The target is transcription elongation factor GreA.

Target sequence: MKEIPVLEKLREEVKKIERELRVELPKELQKAAAHGDLRENAEYQAAKERQSYLNARLVHLTQRINALSSIRLEDIPKDRVAFGSKVYLEDTETGREVVYELVTPEEVEPKEGKISVSSPIGRALLGKQEGDVVTIHLPSGIKEYEVCRIETLHDILREDL

Starting binder sequence: PYYRYLPSPHSAELFEKMLEIVRESDLDADEIELLMAMMFPAEEYSDPEMRDFFRRVFIEEAERARRQ

Backbone model:
């Protein structure tokens, strides 16, 4: 199974963060606390803030690794919407532009445009090409989008190189 | 409560996330329906009894949030 090269670098960053969280930061907190003045201790407060930041970054990196590790790049189309694609759409009725990123169900954040690949809209977008019209059947009626632009995972990873 | 009727634990998490969005945003019924079509697995969305139940719960929650 061929992995995307960036995965190894992301996993190394995760290991670095986990070691800092488990080993280095507790030592820094202990050392700062030994000075006995925790409430006004800038070193202690800085370490706690660093801890919070690293935990958030760890969550983000882990989610990205999970999404990327299930992918074989050679199996992903280069010229159509696929997992990980960023899709620029136009609502054909209102003319409004909408941008969606197709993510795993666990990563869904509709307010950020991250929609599930397994959802009705996500499935309707999969396999579409620029210029295609996508139709979603809702109980309230039909929602219709035109695919204006696609950024595939190949495009995103090439930019990182 | 109503996540006991969901086909998977993941769908229960999505349901709770949708409730949070509805509480924070002033959404009408069409917007709620569109969000459901963005978030929930197609298999669950295609079940009209479950979809209609979820839709009513979200609409009622939106109305409750407005009344507060």
């Amino acid at each position: 199974m061929k992995e995307i090269p960036v995965l190894e670098k992301l996993r190394e960053e995760v290991k670095k963060i986990e070691r800092e969280l488990r080993v280095e930061l507790p030592k820094e907190l202990q050392k700062a606390a030994a000075h006995g003045d925790l409430r006004e201790n800038a070193e202690y407060q800085a370490a706690k803030e660093r801890q919070s930041y690293l935990n958030a970054r760890l969550v983000h990196l882990t989610q990205r690794i999970n999404a990327l590790s299930s992918i074989r790049l050679e199996d992903i189309p280069k010229d159509r919407v696929a997992f990980g694609s960023k899709v620029y759409l136009e609502d054909t009725e209102t003319g409004r532009e909408v941008v969606y990123e197709l993510v795993t169900p666990e990563e869904v954040e509709p307010k950020e445009g991250k929609i599930s690949v397994s959802s009705p809209i996500g499935r309707a977008l999969l396999g579409k090409q620029e210029g295609d019209v996508v139709t979603i059947h809702l109980p309230s009626g039909i929602k219709e989008y035109e695919v204006c632009r696609i950024e595939t995972l190949h495009d995103i990873l090439r930019e990182d190189l | 409560p109503y996540y006991r009727y969901l086909p998977s634990p993941h769908s229960a998490e999505l349901f709770e996330k949708m409730l949070e969005i509805v509480r924070e945003s002033d959404l009408d019924a069409d917007e709620i329906e569109l969000l459901m079509a963005m978030m929930f697995p197609a298999e669950e969305y295609s079940d009209p009894e479950m979809r209609d139940f979820f839709r009513r719960v979200f609409i009622e929650e939106a109305e409750r949030a407005r009344r507060q």

All structures and binding effects described here are computed estimates that only experiments could confirm.

## Mutant 1: D30Q and P41V

Swapping D30Q and P41V together gave a predicted loss, and the starting design remained the parent sequence. The binder's Asp30, in helix 2, had grazed the target's Ser140, while Pro41, in the following loop, lay lightly against target residues Ser118 to Pro120. The mutant could not be placed reliably, and neither swap could be blamed individually.

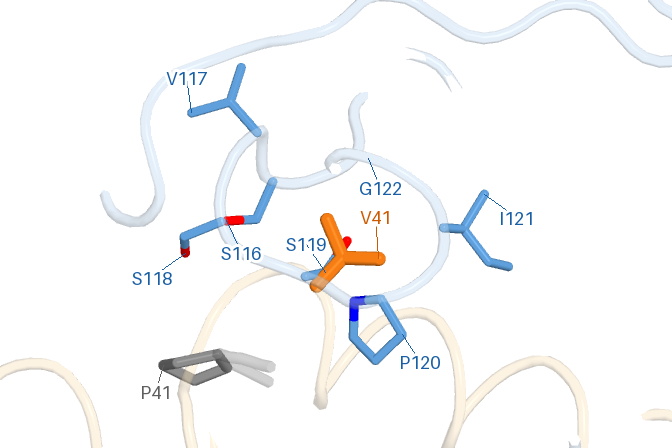
P41V overlaid on the parent's pose near Ser118 to Pro120, with the old side chain gray, the new one orange and target residues blue. The close-ups each come from a single predicted structure, whose polar contacts are dashed; some don't hold up in repeat predictions, and the text doesn't count them.

## Mutant 2: E24I

With E24I, predicted binding was weaker, so the swap was dropped. Glu24, in the binder's first helix, had formed a salt bridge with the target's Lys111. Isoleucine is uncharged and cannot do that, but with no dependable model of the complex, it was unclear whether the missing charge mattered.

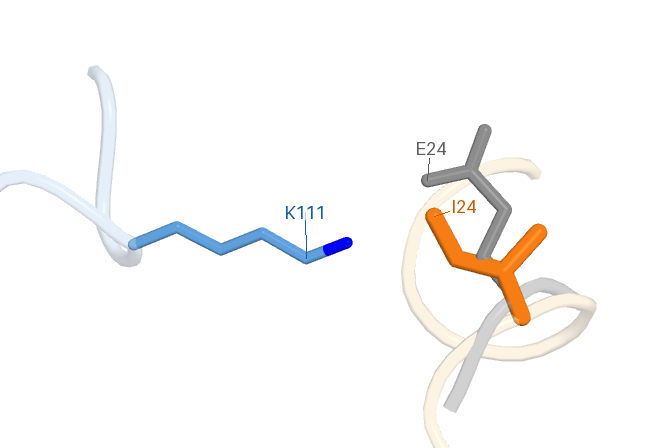
E24I overlaid on the parent's pose beside the target's Lys111.

## Mutant 3: E43V

E43V left predicted binding essentially unchanged and was not kept. Glu43, in binder helix 3, had paired with the target's Arg123, whereas valine made no lasting contact and the binder sat differently. The salt bridge seemed dispensable, although the altered pose complicated the comparison.

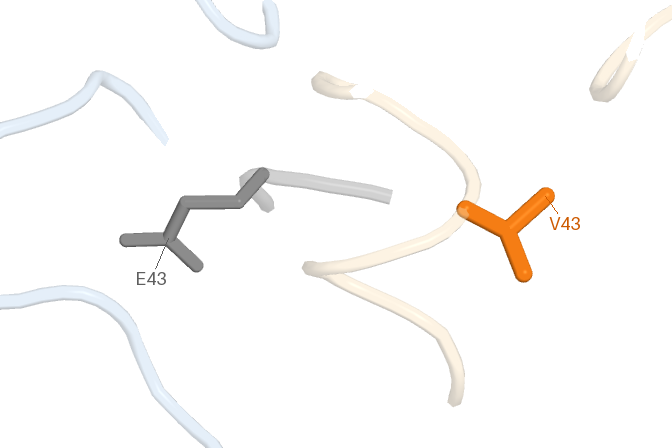
E43V with the old binder overlaid on the new pose and no target residue close enough to draw.

## Mutant 4: H10Q

The modelled interaction got stronger with H10Q, and this mutant became the parent sequence. In binder helix 1, His10 had rested against the target's Pro105. Gln10 instead hydrogen-bonded to the target's Glu106, and the binder's Glu13 came to lie against the target's Arg57. Glutamine's flexible, neutral amide can donate a hydrogen bond to a carboxylate, which plausibly suited this spot.

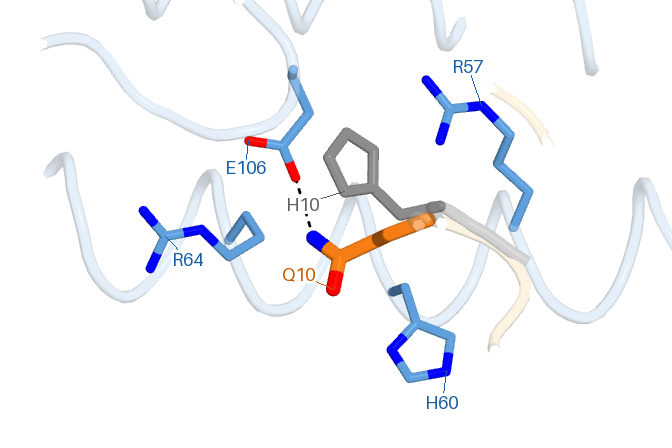
H10Q with the old binder overlaid on the new pose, near the target's Arg57, His60 and Glu106.

## Mutant 5: A37Q and A42V

Together, A37Q and A42V produced a large predicted gain, and both entered the parent sequence. Gln37, in binder helix 2, kept alanine's backbone hydrogen bonds to the target's Ser119 and Ile121 and its packing against Pro120 and Ile121. Its longer side chain also reached the backbone of the target's His137 with a hydrogen bond. Val42, in helix 3, retained the backbone bond to the target's Ser118 and offered more nonpolar surface to Pro120 and Arg123.

Nearby, the binder's Asp30 settled against the target's Leu138 and Ser140, hydrogen-bonding to the serine as the binder's Glu33 let go of it. The binder's Arg51 left the target's Pro139. Both larger side chains may have improved the fit, but their contributions could not be separated.

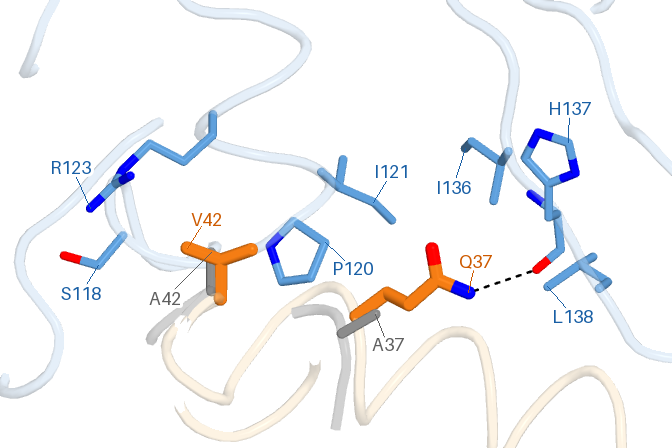
A37Q and A42V among the target's Ser118, Pro120, Ile121, Arg123 and His137.

## Mutant 6: L35M and M39K

The mutant carrying L35M and M39K was predicted to bind far more weakly and was discarded. In binder helix 2, Leu35 had touched the target's Pro110, and Met39 had covered Val108 and Pro110. No trustworthy pose emerged. Placing lysine's charge against this nonpolar patch was a plausible cost, though the change at Leu35 may also have contributed.

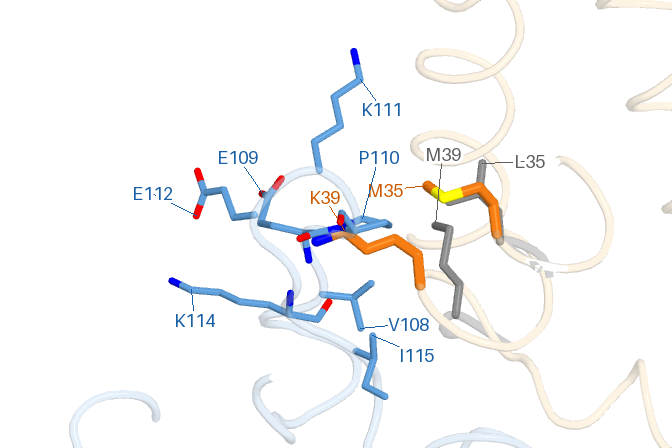
L35M and M39K overlaid on the parent's pose near the target's Val108, Pro110 and Ile115.

## Mutant 7: M39F

M39F reduced predicted binding, so methionine stayed. Phe39 still lay against the target's Val108 and Pro110 and additionally reached Ile115, but the binder's Leu35 lost touch with Pro110. The rigid ring may have displaced its neighbor where a flexible methionine could share the space. Being hydrophobic was apparently not enough here.

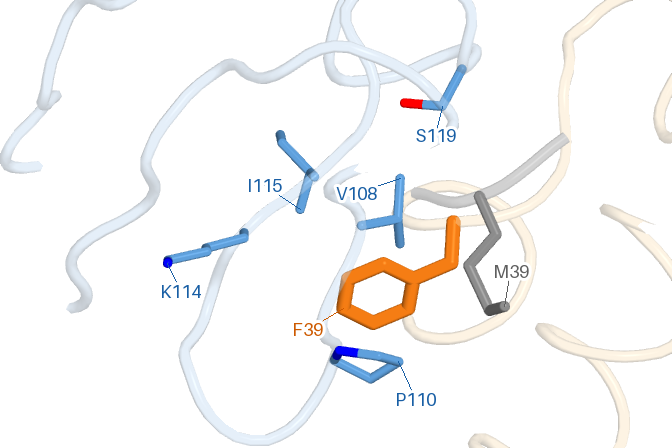
M39F beside the target's Val108, Pro110 and Ile115.

## Mutant 8: D30H

A large predicted loss followed D30H, which was not adopted. The binder's Asp30 had hydrogen-bonded to both the side chain and backbone of the target's Ser140 while touching Leu138. His30 merely leaned on Ser140. The binder's Glu33 also left Leu138, and its Ile21 and Glu24 lost the target's Lys111. A compact carboxylate seemed to anchor this loop in a way the ring could not.

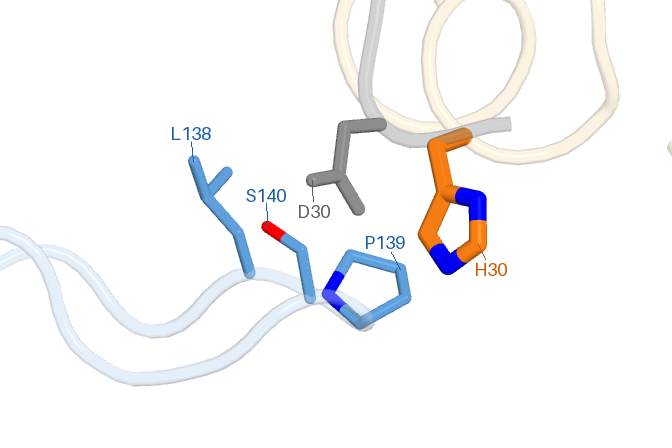
D30H beside the target's Leu138, Pro139 and Ser140.

## Mutant 9: E43F

Predicted binding was much weaker with E43F, and the parent sequence stood. The swap removed the binder's salt bridge to the target's Arg123, and no reliable placement was found. Valine had earlier given up that bridge without a penalty, so the bulky aromatic ring was the likelier problem.

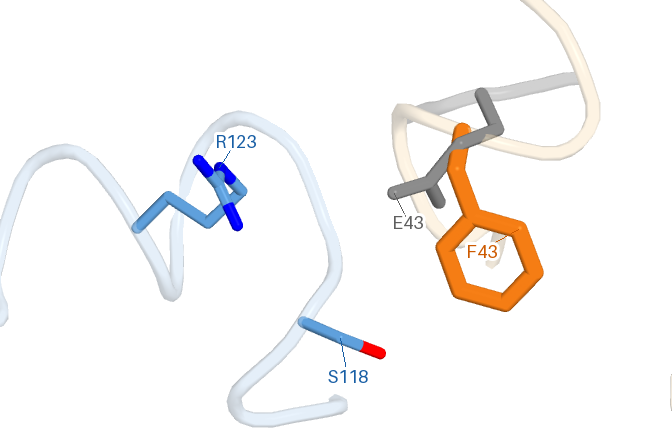
E43F near the target's Ser118 and Arg123.

## Mutant 10: Q10K and D30T

Combining Q10K with D30T made the modelled interaction far weaker, and neither was kept. The binder's Gln10 had been hydrogen-bonding to the target's His60 and Glu106; Lys10 only rested against Pro105 and Glu106, forming no salt bridge despite the opposite charge. The binder's Thr30 still touched the target's Leu138 and Ser140 but lacked aspartate's hydrogen bonds. Either loss of polar contacts could have mattered.

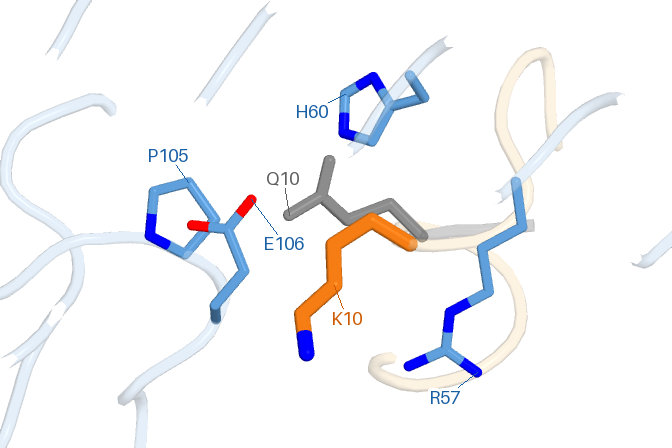
Q10K near the target's Arg57, His60, Pro105 and Glu106.

## Mutant 11: M38H

The M38H mutant was predicted to bind more weakly and was set aside. Met38, in binder helix 2, had nestled against the target's Tyr100, Pro110 and Ile115. His38 preserved the backbone bonds to Ser116 and Ser119, hydrogen-bonded to Tyr100 and touched Ile121, but lost Pro110. The binder's Leu34 also gained contact with the target's Leu138. These additions apparently did not compensate for putting a polar ring in a largely nonpolar pocket.

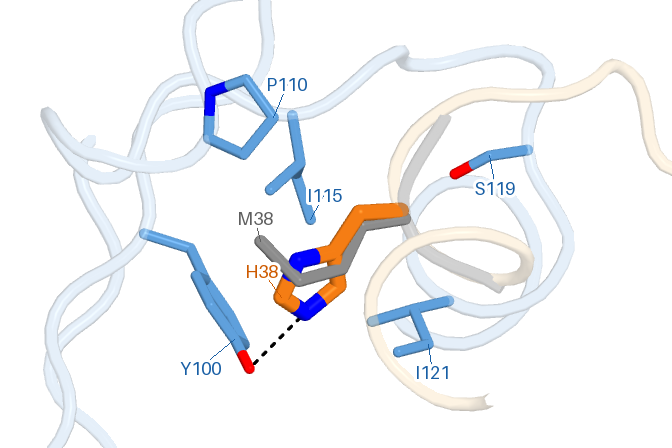
M38H among the target's Tyr100, Pro110, Ile115 and Ile121.

## Mutant 12: P9F and D30I

P9F with D30I brought a large predicted loss, leaving the parent sequence in place. Pro9, in binder helix 1, had sat against the target's Tyr53 and Arg57, and the mutant yielded no credible pose. Isoleucine cannot supply Asp30's side-chain hydrogen bonds to the target's Ser140, which fitted the earlier results there, but phenylalanine's bulk could also have interfered.

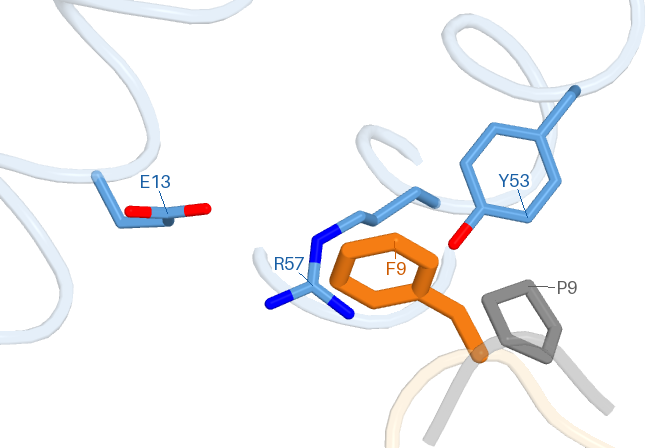
P9F overlaid on the parent's pose near the target's Glu13, Tyr53 and Arg57.

## Mutant 13: Y3E and E43S

Predicted binding stayed about the same with Y3E and E43S, and neither was carried forward. Position 3, in the binder's opening loop, had no persistent target contact before or after. Ser43 gave up the salt bridge to the target's Arg123, while the binder's Val42 gained contact with the target's Ser119. Again, that bridge appeared optional.

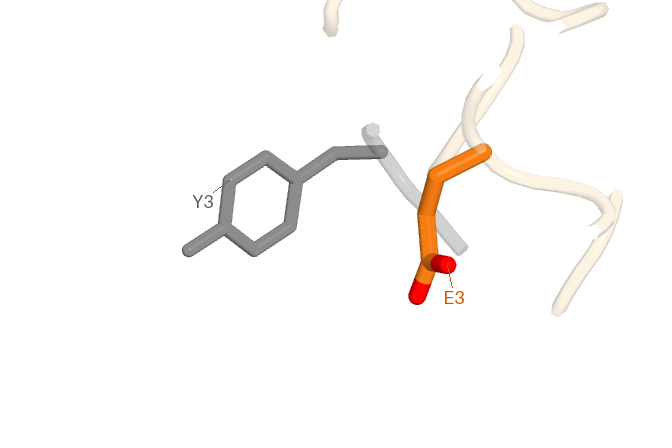
Y3E with the old binder overlaid on the new pose and no target residue close enough to draw.

## Mutant 14: E24V

E24V improved predicted binding and joined the parent sequence. The binder's Glu24 had formed a salt bridge with the target's Lys111, which Val24 only brushed, so the contacts did not explain the gain. Exposed salt bridges often contribute little because water competes for both charges. The similar isoleucine had fared worse, but in an earlier parent sequence, so either side-chain size or context could have made the difference.

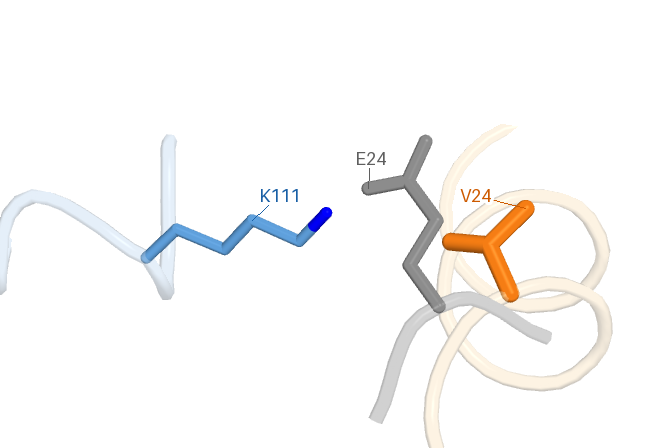
E24V beside the target's Lys111.

## Mutant 15: P41A

With P41A alone, the modelled interaction got much weaker, and proline was retained. The binder's Pro41 had only skimmed the target's Ser118 and Ser119, yet the mutant could not be positioned with confidence. Proline restricts the backbone, so it probably held the turn between helices 2 and 3 in shape for its neighbors to bond with the target.

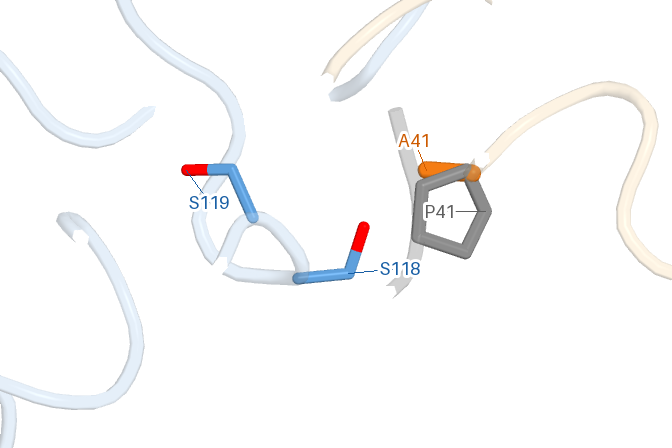
P41A near the target's Ser118 and Ser119.

## Mutant 16: E33D and P41A

Pairing E33D with P41A greatly reduced predicted binding, and both were dropped. Glu33, in binder helix 2, had lain along the target's Leu138 and Pro139, which the shorter aspartate might reach less easily. No dependable pose was available to check this. Since P41A alone had caused a large predicted loss, the effect of E33D remained unknown.

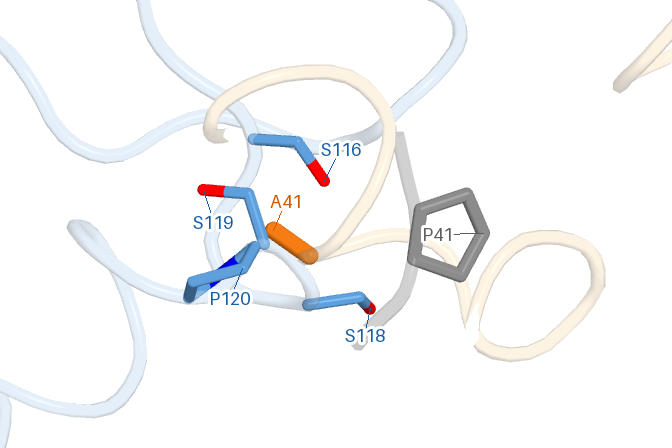
P41A overlaid on the parent's pose near the target's Ser116, Ser118, Ser119 and Pro120.

## Mutant 17: E13Q

E13Q made no appreciable difference to predicted binding and was not retained. The binder's Glu13, in helix 1, had formed a salt bridge with the target's Arg57 while sitting near the like-charged Glu13 of the target. Gln13 hydrogen-bonded to the target's Tyr53 instead. Removing an attraction and a repulsion together may have left the balance even.

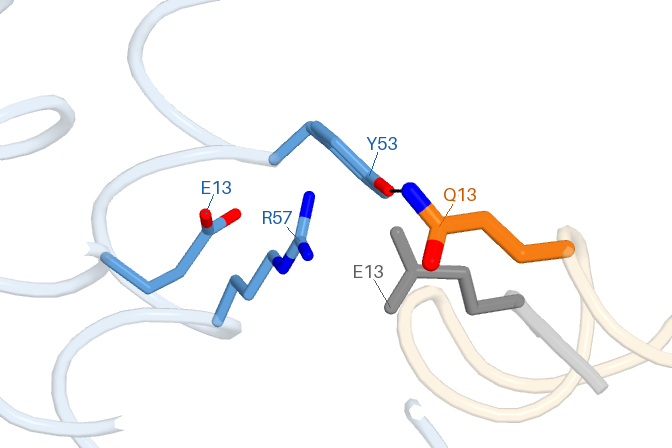
E13Q near the target's Glu13, Tyr53 and Arg57.

## Mutant 18: L14N and P41A

The mutant with L14N and P41A was predicted to bind much more weakly, so the parent sequence was kept. Leu14, in binder helix 1, had pressed against the target's Val108, whereas the polar Asn14 only grazed Val108 and Pro105. The binder's Ala41 lightly touched target residues Ser118 to Pro120, and its Gln10 lost the hydrogen bond to Glu106. Poorer nonpolar packing may have hurt, but P41A could have accounted for the result by itself.

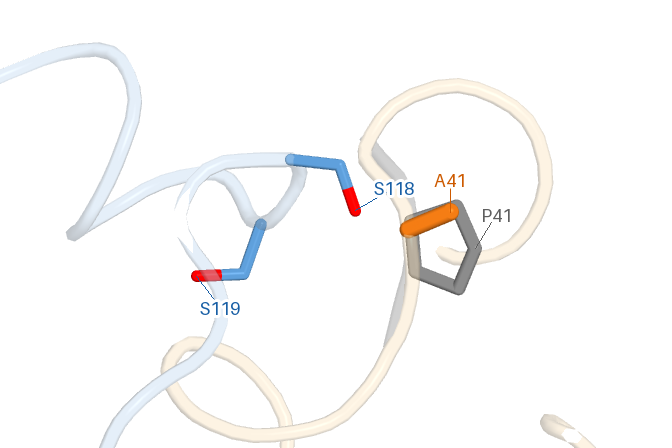
P41A beside the target's Ser118 and Ser119.

## Mutant 19: E13K

Predicted binding was effectively unchanged by E13K, which was not adopted. The binder's Lys13 made no sustained target contact, losing both the pairing with the target's Arg57 and the unfavorable approach to the target's Glu13. Acidic, neutral and basic residues had all performed similarly, suggesting that this position contributed little overall.

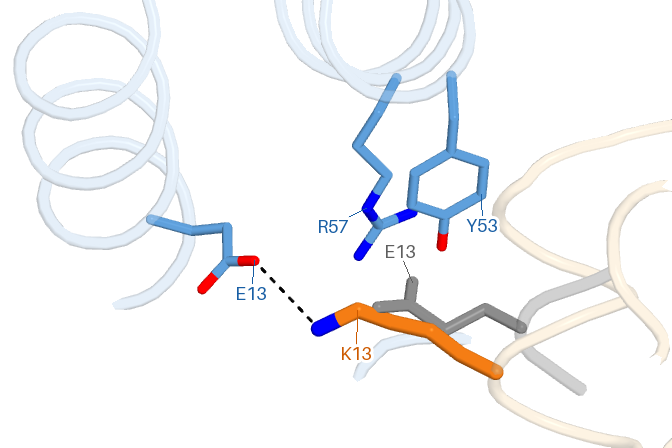
E13K near the target's Glu13, Tyr53 and Arg57.

## What the predictions favor

The best design was mutant 14, which carried H10Q, E24V, A37Q and A42V. It was predicted to bind far more tightly than the starting design, with a confidently modelled interface.

Final binder sequence: PYYRYLPSPQSAELFEKMLEIVRVSDLDADEIELLMQMMFPVEEYSDPEMRDFFRRVFIEEAERARRQ

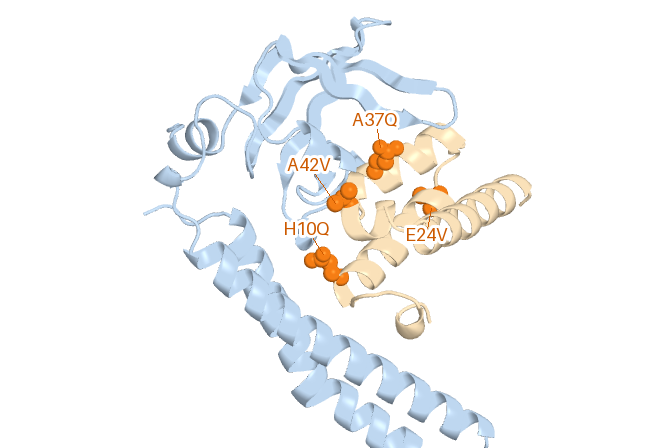
The final complex, with the target pale blue, the binder pale orange and side chains differing from the start as orange spheres.

The predictions favor a binder whose backbone, at positions 37, 38 and 42, hydrogen-bonds to the target's stretch from Ser116 to Ile121. Glutamine at 37 and valine at 42 were favored as a pair, reaching the target's His137 backbone and covering Pro120. Proline at 41 appeared to support this arrangement despite scarcely touching the target.

The target's nonpolar patch of Val108, Pro110 and Ile115 was best served by flexible methionines at binder positions 38 and 39, with Leu14, Ile21 and Leu35 alongside. On either side, the models preferred specific hydrogen bonders: aspartate at 30 for the target's Ser140, and glutamine at 10 for its His60 and Glu106.

Salt bridges from binder positions 13, 24 and 43 appeared dispensable, with valine preferred at 24, while the one from the binder's Lys17 to the target's Glu109 went untested. The predictions argue against replacing Pro41 or Asp30, putting polar or charged side chains on the nonpolar patch, and adding bulky aromatic rings at 39 or 43.